Biochemist: The target is the transcriptional regulatory protein BaeR from Chloroflexota, possibly one domain of it: MAIILYVEDHPPAQLLMGAVVAEMTIHTLITAGNGEQARQAALQHRPALYIVDLDLPDTDGVSLIRQLKQIHSASAVLVSAYAESVDVERLSGIVDAYLAKPLDPTDVAQIIEHTLTGSN

The starting design is a 63-residue minibinder: WRIRRRRRRRRRRRRSRRLRRIIRRILRRIERELRAAIARGELREEYEESVRELEEQLRAKLA

Predicted starting complex, target first:
């Protein structure tokens, strides 16, 4: 069992992720609606996995992933509606995996398992 | 070969039933959490349409 921090400002997306994690994994999801809340959650809970939306109201998801890893080192998944606009080569070494919107429960569960097993 | 074919169908039907069960549980959980958050004033009713769109995407996987 691990703590997963999901950073997403859209409440319906938070509900979906919460349900997927609850029904398809043994892990616990905590959510943050912006970068400031996410940084505080990382300090308080020390999550084993970050799942971060690219578009956030106070920062971009890549910048936030860098900050979160400095607070507490863990694998990070970037979520984007425009996967083709993400420069994967430039982000290598910062972002460990990618999910495309709309989120598929099976893809989410598989990425979570993969990134948590790889962070051993 | 008839025994092998039956076993493959059983595995696929069982996996499909399990996936459909999980998706139904996800849908029920989403609806419950949405209703609760609206009742507590934590979510605005305007998000109901966005949740219905997500639910439709999930229901498509049941077909």
């Amino acid at each position: 069992m691990a703590i997963i921090l999901y950073v997403e400002d859209h409440p319906p997306a938070q509900l979906l992720m919460g349900a997927v994690v609850a029904e398809m994994t043994i892990h616990t999801l905590i959510t943050a609606g912006n970068g400031e809340q996410a940084r505080q959650a990382a300090l308080q809970h020390r999550p084993a996995l970050y799942i971060v939306d690219l578009d956030l109201p106070d920062t971009d998801g890549v910048s936030l992933i860098r900050q979160l890893k400095q607070i507490h080192s863990a694998s990070a998944v970037l979520v984007s509606a425009y996967a083709e606009s993400v420069d994967v080569e430039r982000l290598s070494g910062i972002v460990d995996a990618y999910l495309a919107k709309p989120l598929d429960p099976t893809d989410v569960a598989q990425i979570i398992e993969h990134t948590l097993t790889g962070s051993n | 070969w008839r025994i092998r074919r039956r076993r493959r169908r059983r595995r696929r039907r069982r996996r499909s039933r399990r996936l459909r069960r999980i998706i139904r549980r996800i849908l029920r959980r989403i609806e419950r959490e949405l209703r609760a958050a609206i009742a507590r004033g934590e979510l605005r009713e305007e998000y109901e349409e966005s949740v219905r769109e997500l639910e439709e995407q999930l229901r498509a996987k049941l077909a």

How does it sit?

Structural biologist: The structures and all effects on binding are computed predictions, presumably reasonable guesses but not measurements. Two binder helices lie against a largely nonpolar surface. On the first, I22, I26 and I30 together cover target L16, A19, V20, M24 and P105, while R25 and R29 form salt bridges with target E23. On the second, Y47, S50, V51 and L54 gather around target P12, and K61 pairs with target D104.

Biochemist: What does I3F/Y47D do?

Structural biologist: This mutant is predicted to be advantageous and becomes the template for further mutations. The smaller aspartate keeps tyrosine's contacts with target P11 and P12 but gives up target H10. Position 3 has no lasting contact either way, so the contacts don't explain the gain.

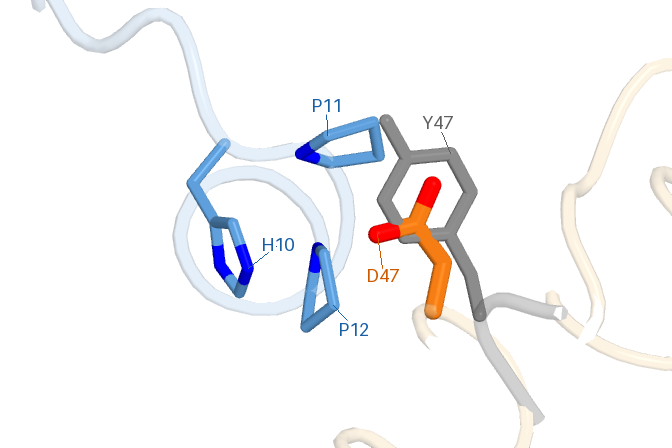
Y47D beside target H10, P11 and P12, with the old side chain gray, the new one orange and target residues blue. In every panel, a dashed line is a polar contact in that particular model; some don't hold up in repeat predictions, and the text doesn't count them.

Biochemist: And R25K/D47G?

Structural biologist: That pair is predicted to be severely damaging. Lysine still touches target E23 but loses the salt bridge, and glycine only grazes target P12, which binder L54 also leaves. Glycine may loosen the second helix, though the two effects can't be separated.

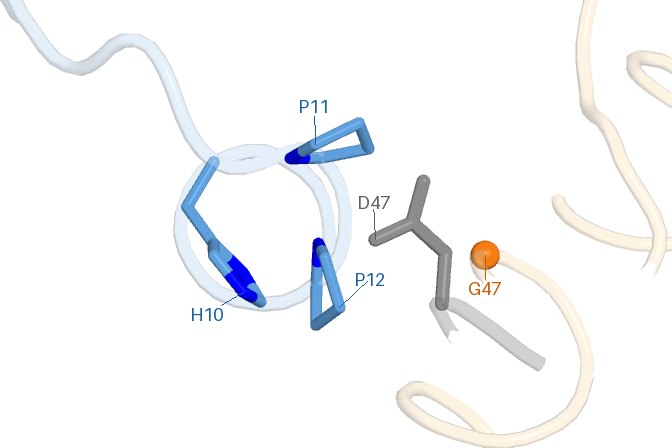
D47G with target H10, P11 and P12.

Biochemist: What about I26Q?

Structural biologist: Severe damage is predicted. Isoleucine nestles among target A19, V20, E23, M24 and P105, whereas the glutamine mutant has no reliable placement. Burying an amide in this mostly greasy patch is probably costly.

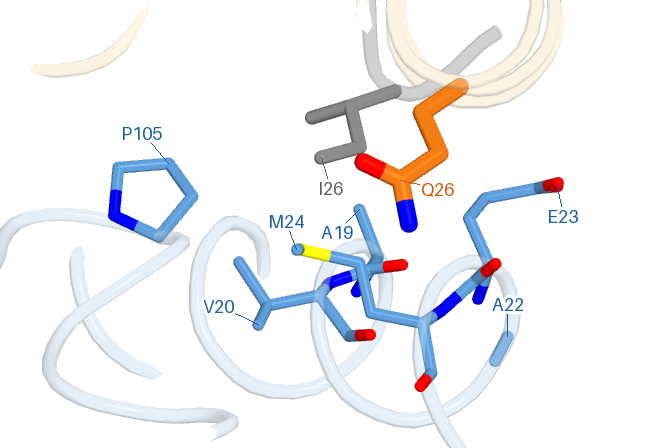
I26Q overlaid on the template's pose, with target A19, V20, A22, E23, M24 and P105.

Biochemist: How does R25G/V51W fare?

Structural biologist: It is predicted to be very damaging, and the binding position becomes uncertain. Glycine cannot bridge to target E23, and tryptophan may be too large for valine's place against target P12. Either could be responsible.

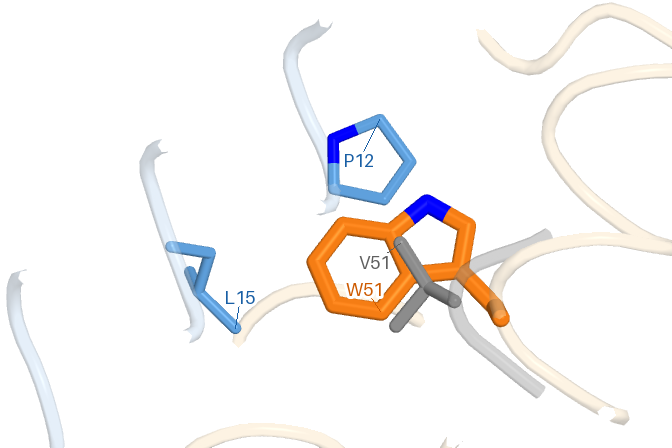
V51W with target P12 and L15.

Biochemist: And L43D, in the loop between the helices?

Structural biologist: That is predicted to be strongly damaging. Leucine only brushes target P11, and aspartate holds no contact. So small a loss hardly explains the result; perhaps leucine supports the binder's own turn.

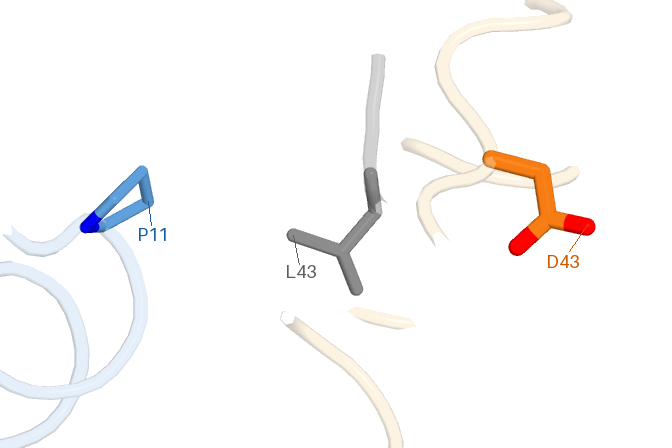
L43D near target P11.

Biochemist: What happens with R29Y?

Structural biologist: It is predicted to be damaging, though less severely. Tyrosine keeps arginine's contacts with target A19, A22 and E23 and adds target G18, but cannot form the salt bridge. Binder I26 also loses target V20, E23 and M24, suggesting that the ring disturbs neighboring packing.

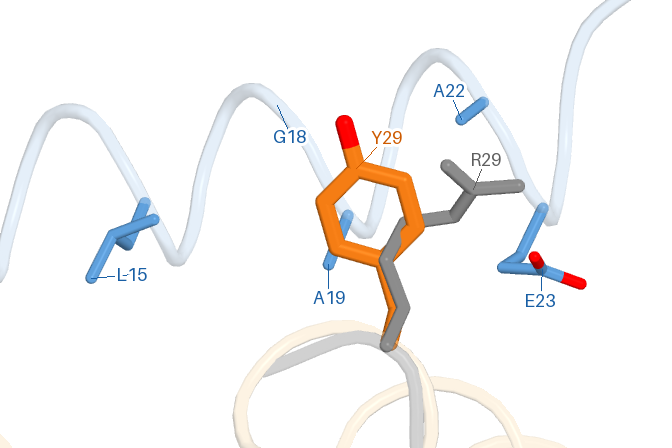
R29Y with target L15, G18, A19, A22 and E23.

Biochemist: And E48Q?

Structural biologist: This mutation is predicted to be advantageous and joins the template. Neither side chain at this second-helix position engages the target, although binder L43 now settles against target P11. Any benefit of removing the charge seems indirect.

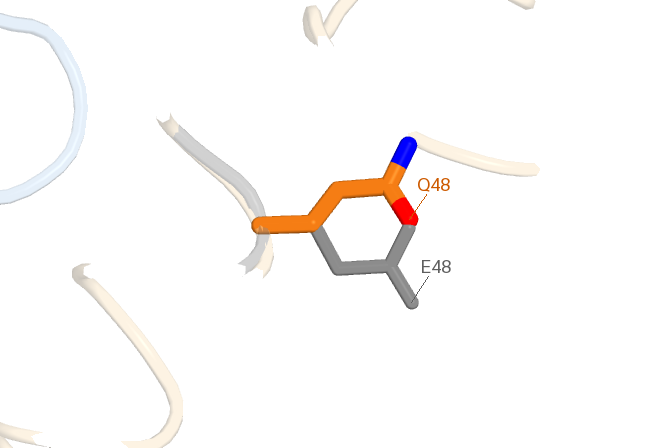
E48Q, with no target residue near enough to draw.

Biochemist: What about I22G/I26V/R40A/L54I?

Structural biologist: Together they are predicted to be advantageous, so all four are kept. Valine retains target A19, V20, E23 and M24 but loses target P105, and I54 still covers target P12 and L16. Glycine nearly releases target M24, and position 40 stays off the interface. Binder L19 now reaches target T106 and binder I30 reaches target L15, so the helix may sit more snugly, though no single mutation can be credited.

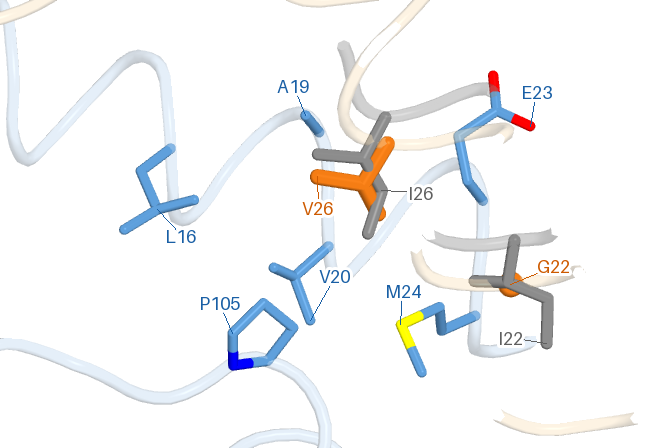
I26V and I22G with target L16, A19, V20, E23, M24 and P105.

Biochemist: And E33I?

Structural biologist: It is predicted to be tolerated, with no real change, so the template stays. Both side chains rest on target L15, and making that contact more hydrophobic apparently adds little.

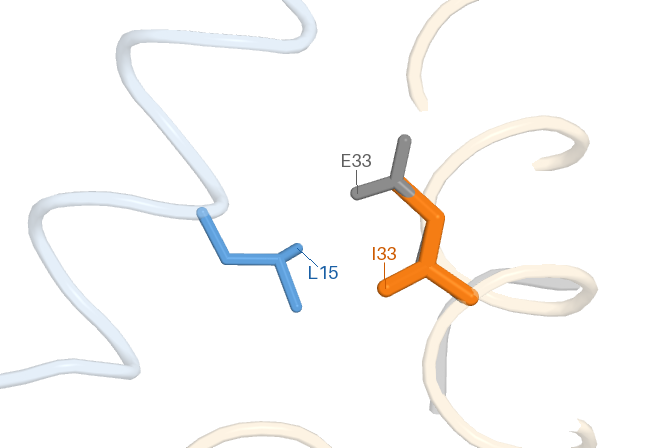
E33I beside target L15.

Biochemist: What does I54A do?

Structural biologist: The prediction is that it's damaging. Alanine keeps target L16 but no longer reaches target P12. Spanning the two probably takes a longer nonpolar side chain.

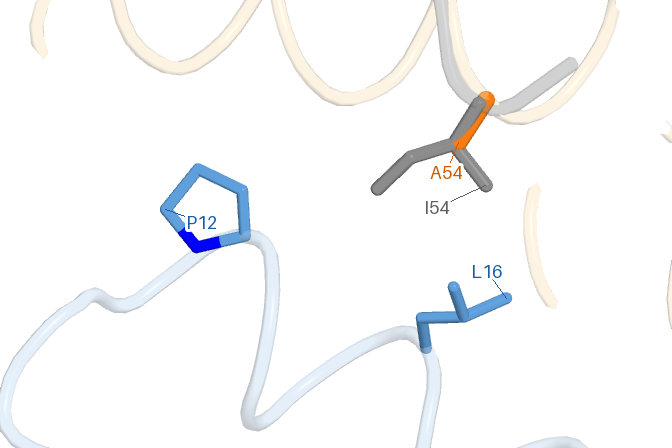
I54A with target P12 and L16.

Biochemist: How about W1M/L34F?

Structural biologist: The pair is predicted to be tolerated but neutral, and isn't kept. Neither position holds onto the target before or after. Binder V51 gains a contact with target L15, without evident benefit.

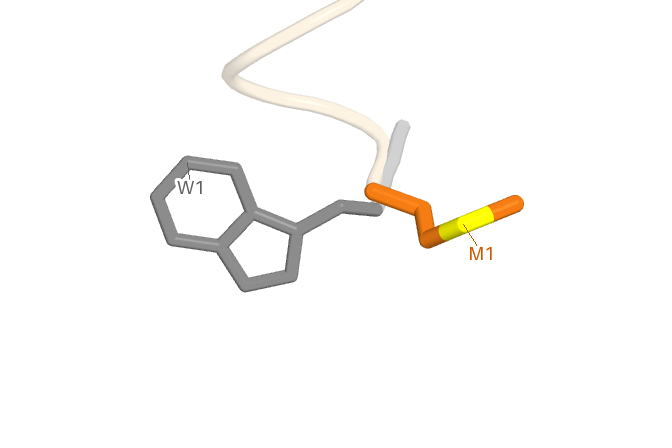
W1M, with no target residue close enough to show.

Biochemist: And R29N/L43V/I54F?

Structural biologist: This mutant is predicted to be highly damaging, and it docks differently. Asparagine loses arginine's contacts, including the bridge to target E23. Valine meets target P12, while phenylalanine leaves that proline and lies on target L16, A19, V20 and P105. The ring's broader contact apparently cannot make up for the disruption.

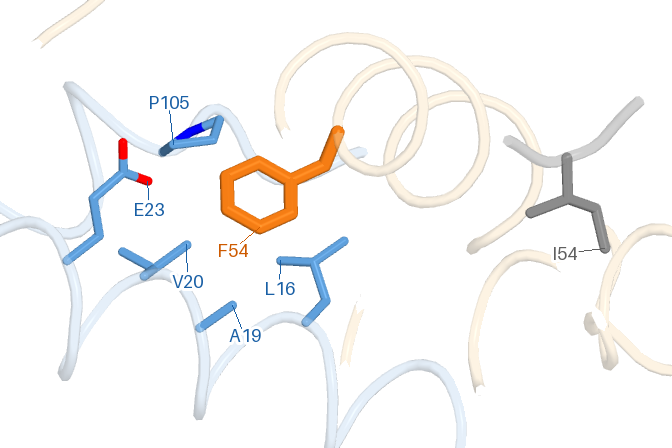
I54F, with the old binder overlaid on the new pose, beside target L16, A19, V20, E23 and P105.

Biochemist: What about I30P?

Structural biologist: It is predicted to be severely damaging, leaving no trustworthy pose. Isoleucine covers target L15, L16 and A19 from within the first helix. Proline lacks the backbone hydrogen a helix needs, so it probably distorts the helix as well as the packing.

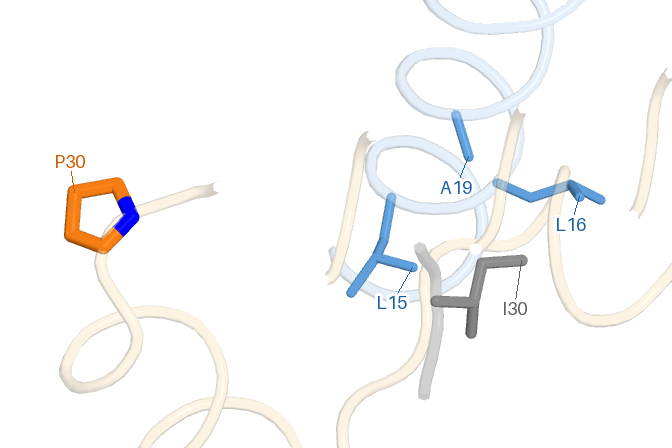
I30P overlaid on the template's pose, with target L15, L16 and A19.

Biochemist: And W1H/L19Q/S50D?

Structural biologist: These are predicted to be advantageous, and the mutant becomes the template. Where serine touches only target P12, aspartate also packs against target H10 and hydrogen-bonds to it. Glutamine keeps leucine's contact with target T106, and position 1 remains free. Binder R15 gains a salt bridge to target D104 and a hydrogen bond to target T106, while binder I23 meets target P105. The new polar contacts plausibly help, but no mutation is isolated.

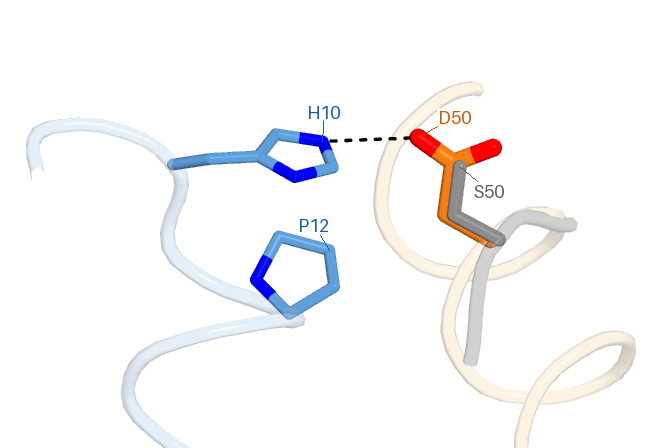
S50D with target H10 and P12.

Biochemist: How does G22Q/R25P/E33Q fare?

Structural biologist: Heavy damage is predicted, with a shifted pose. Positions 22 and 25 lose touch with the target, and residue 33 moves from the edge of target L15 to target A19 and E23. Binder R15 and Q19 lose their partners too. A proline within the helix is a plausible cause.

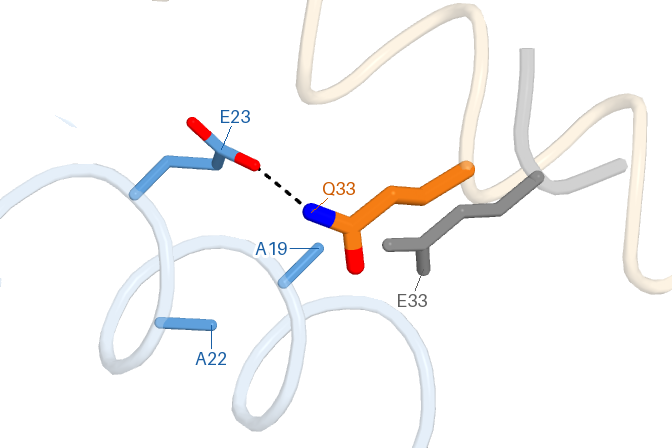
E33Q, with the old binder overlaid on the new pose, beside target A19, A22 and E23.

Biochemist: What happens with R25D/K61N?

Structural biologist: It is predicted to be tolerated, about level with the template, which stays. Aspartate puts a like charge beside target E23 in place of a salt bridge and a backbone hydrogen bond. Asparagine loses target P105 and only skims target D104. Both salt bridges seem dispensable here, perhaps because binder R29 and R15 serve the same acids.

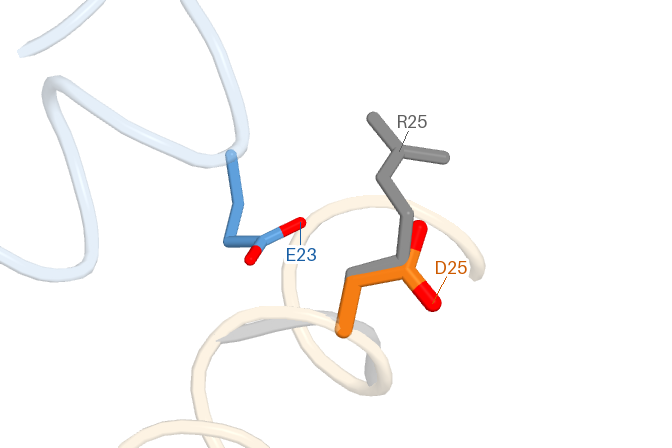
R25D beside target E23.

Biochemist: And I30S/D47R?

Structural biologist: That is predicted to be very damaging, and the binder can't be placed with confidence. Small, polar serine is probably a poor cover for target L15, L16 and A19. Arginine also reverses the charge beside target P12, so either mutation may contribute.

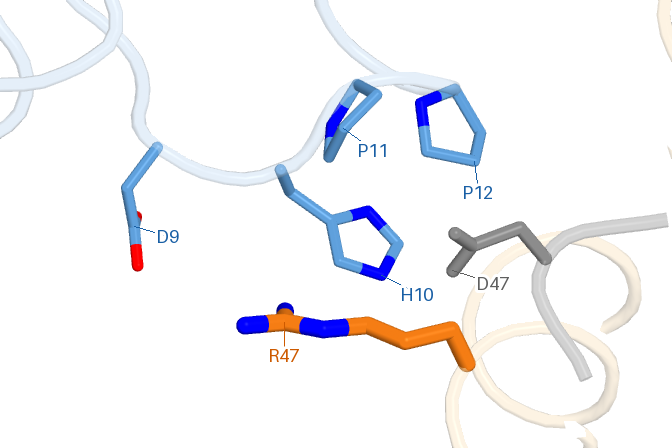
D47R with target D9, H10, P11 and P12.

Biochemist: What about R29W/I30W/D47V/D50L?

Structural biologist: The combination is predicted to be strongly damaging. W29 keeps its packing but lacks the bridge to target E23, L50 loses the hydrogen bond to target H10, and V47 stays on target P12. W30 hydrogen-bonds to that proline's backbone but leaves target A19, and binder I54 loses target L16. Despite added contacts from binder V26 and L34, the bulky rings may spoil the fit.

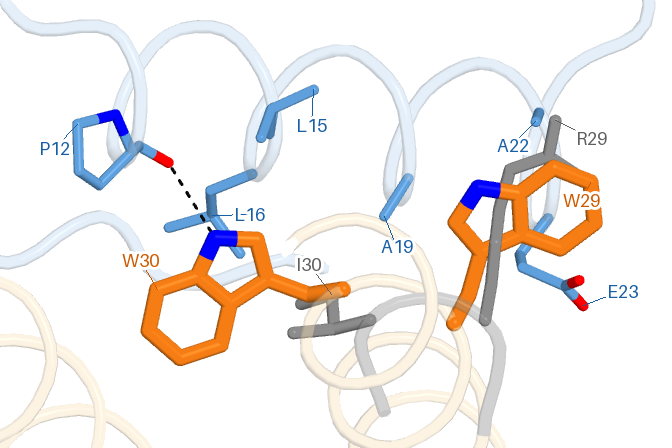
R29W and I30W with target P12, L15, L16, A19, A22 and E23.

Biochemist: And D50V/I54M?

Structural biologist: These are predicted to be tolerated, without gain, and aren't carried forward. Methionine spans target P12 and L16 as isoleucine does. Valine keeps target P12 but loses target H10, so that hydrogen bond appears nonessential, at least alongside methionine.

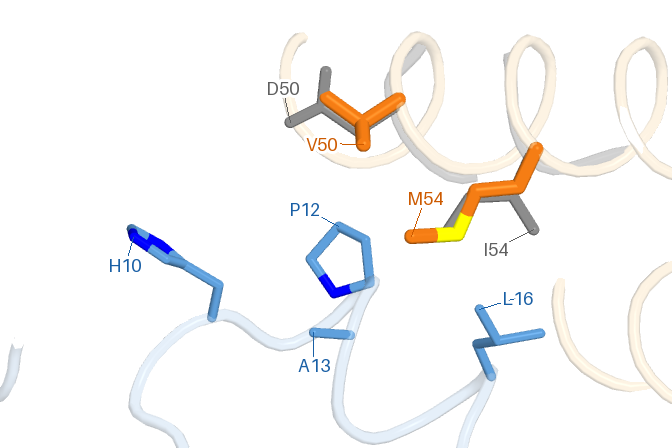
I54M and D50V with target H10, P12, A13 and L16.

Biochemist: Which design comes out best overall?

Structural biologist: The template carrying W1H/I3F/L19Q/I22G/I26V/R40A/Y47D/E48Q/S50D/L54I, which is predicted to be far better than the start and has a confidently modelled interface: HRFRRRRRRRRRRRRSRRQRRGIRRVLRRIERELRAAIAAGELREEDQEDVREIEEQLRAKLA

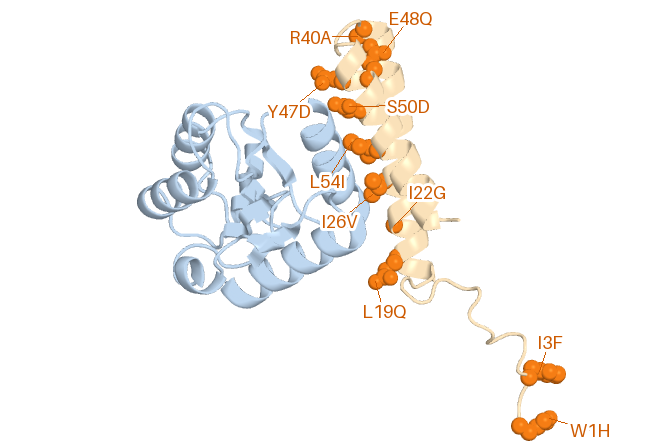
The final complex, with the target pale blue, the binder pale orange and side chains that differ from the start as orange spheres.

Biochemist: So what does this target want from a binder?

Structural biologist: The predictions favor medium-sized aliphatic side chains at the center: valine or isoleucine at 26 against target A19, V20 and M24, isoleucine at 30 against target L15, L16 and A19, and leucine, isoleucine or methionine at 54 across target P12 and L16. Binder V51 adds to the cover on target P12, and binder I23 and L58 cover target P105.

Around that core, they favor R29 paired with target E23, R15 and Q19 near target D104 and T106, and D47 and D50 by target P12. Binder L43 and Q48 are favored despite little direct contact, while positions 25, 33, 50 and 61 allow some variety. The predictions argue against polar residues at 26 or 30, alanine at 54, aspartate at 43, proline within the first helix, and large aromatic rings at 29, 30, 51 or 54, although several of those warnings rest on combined mutations.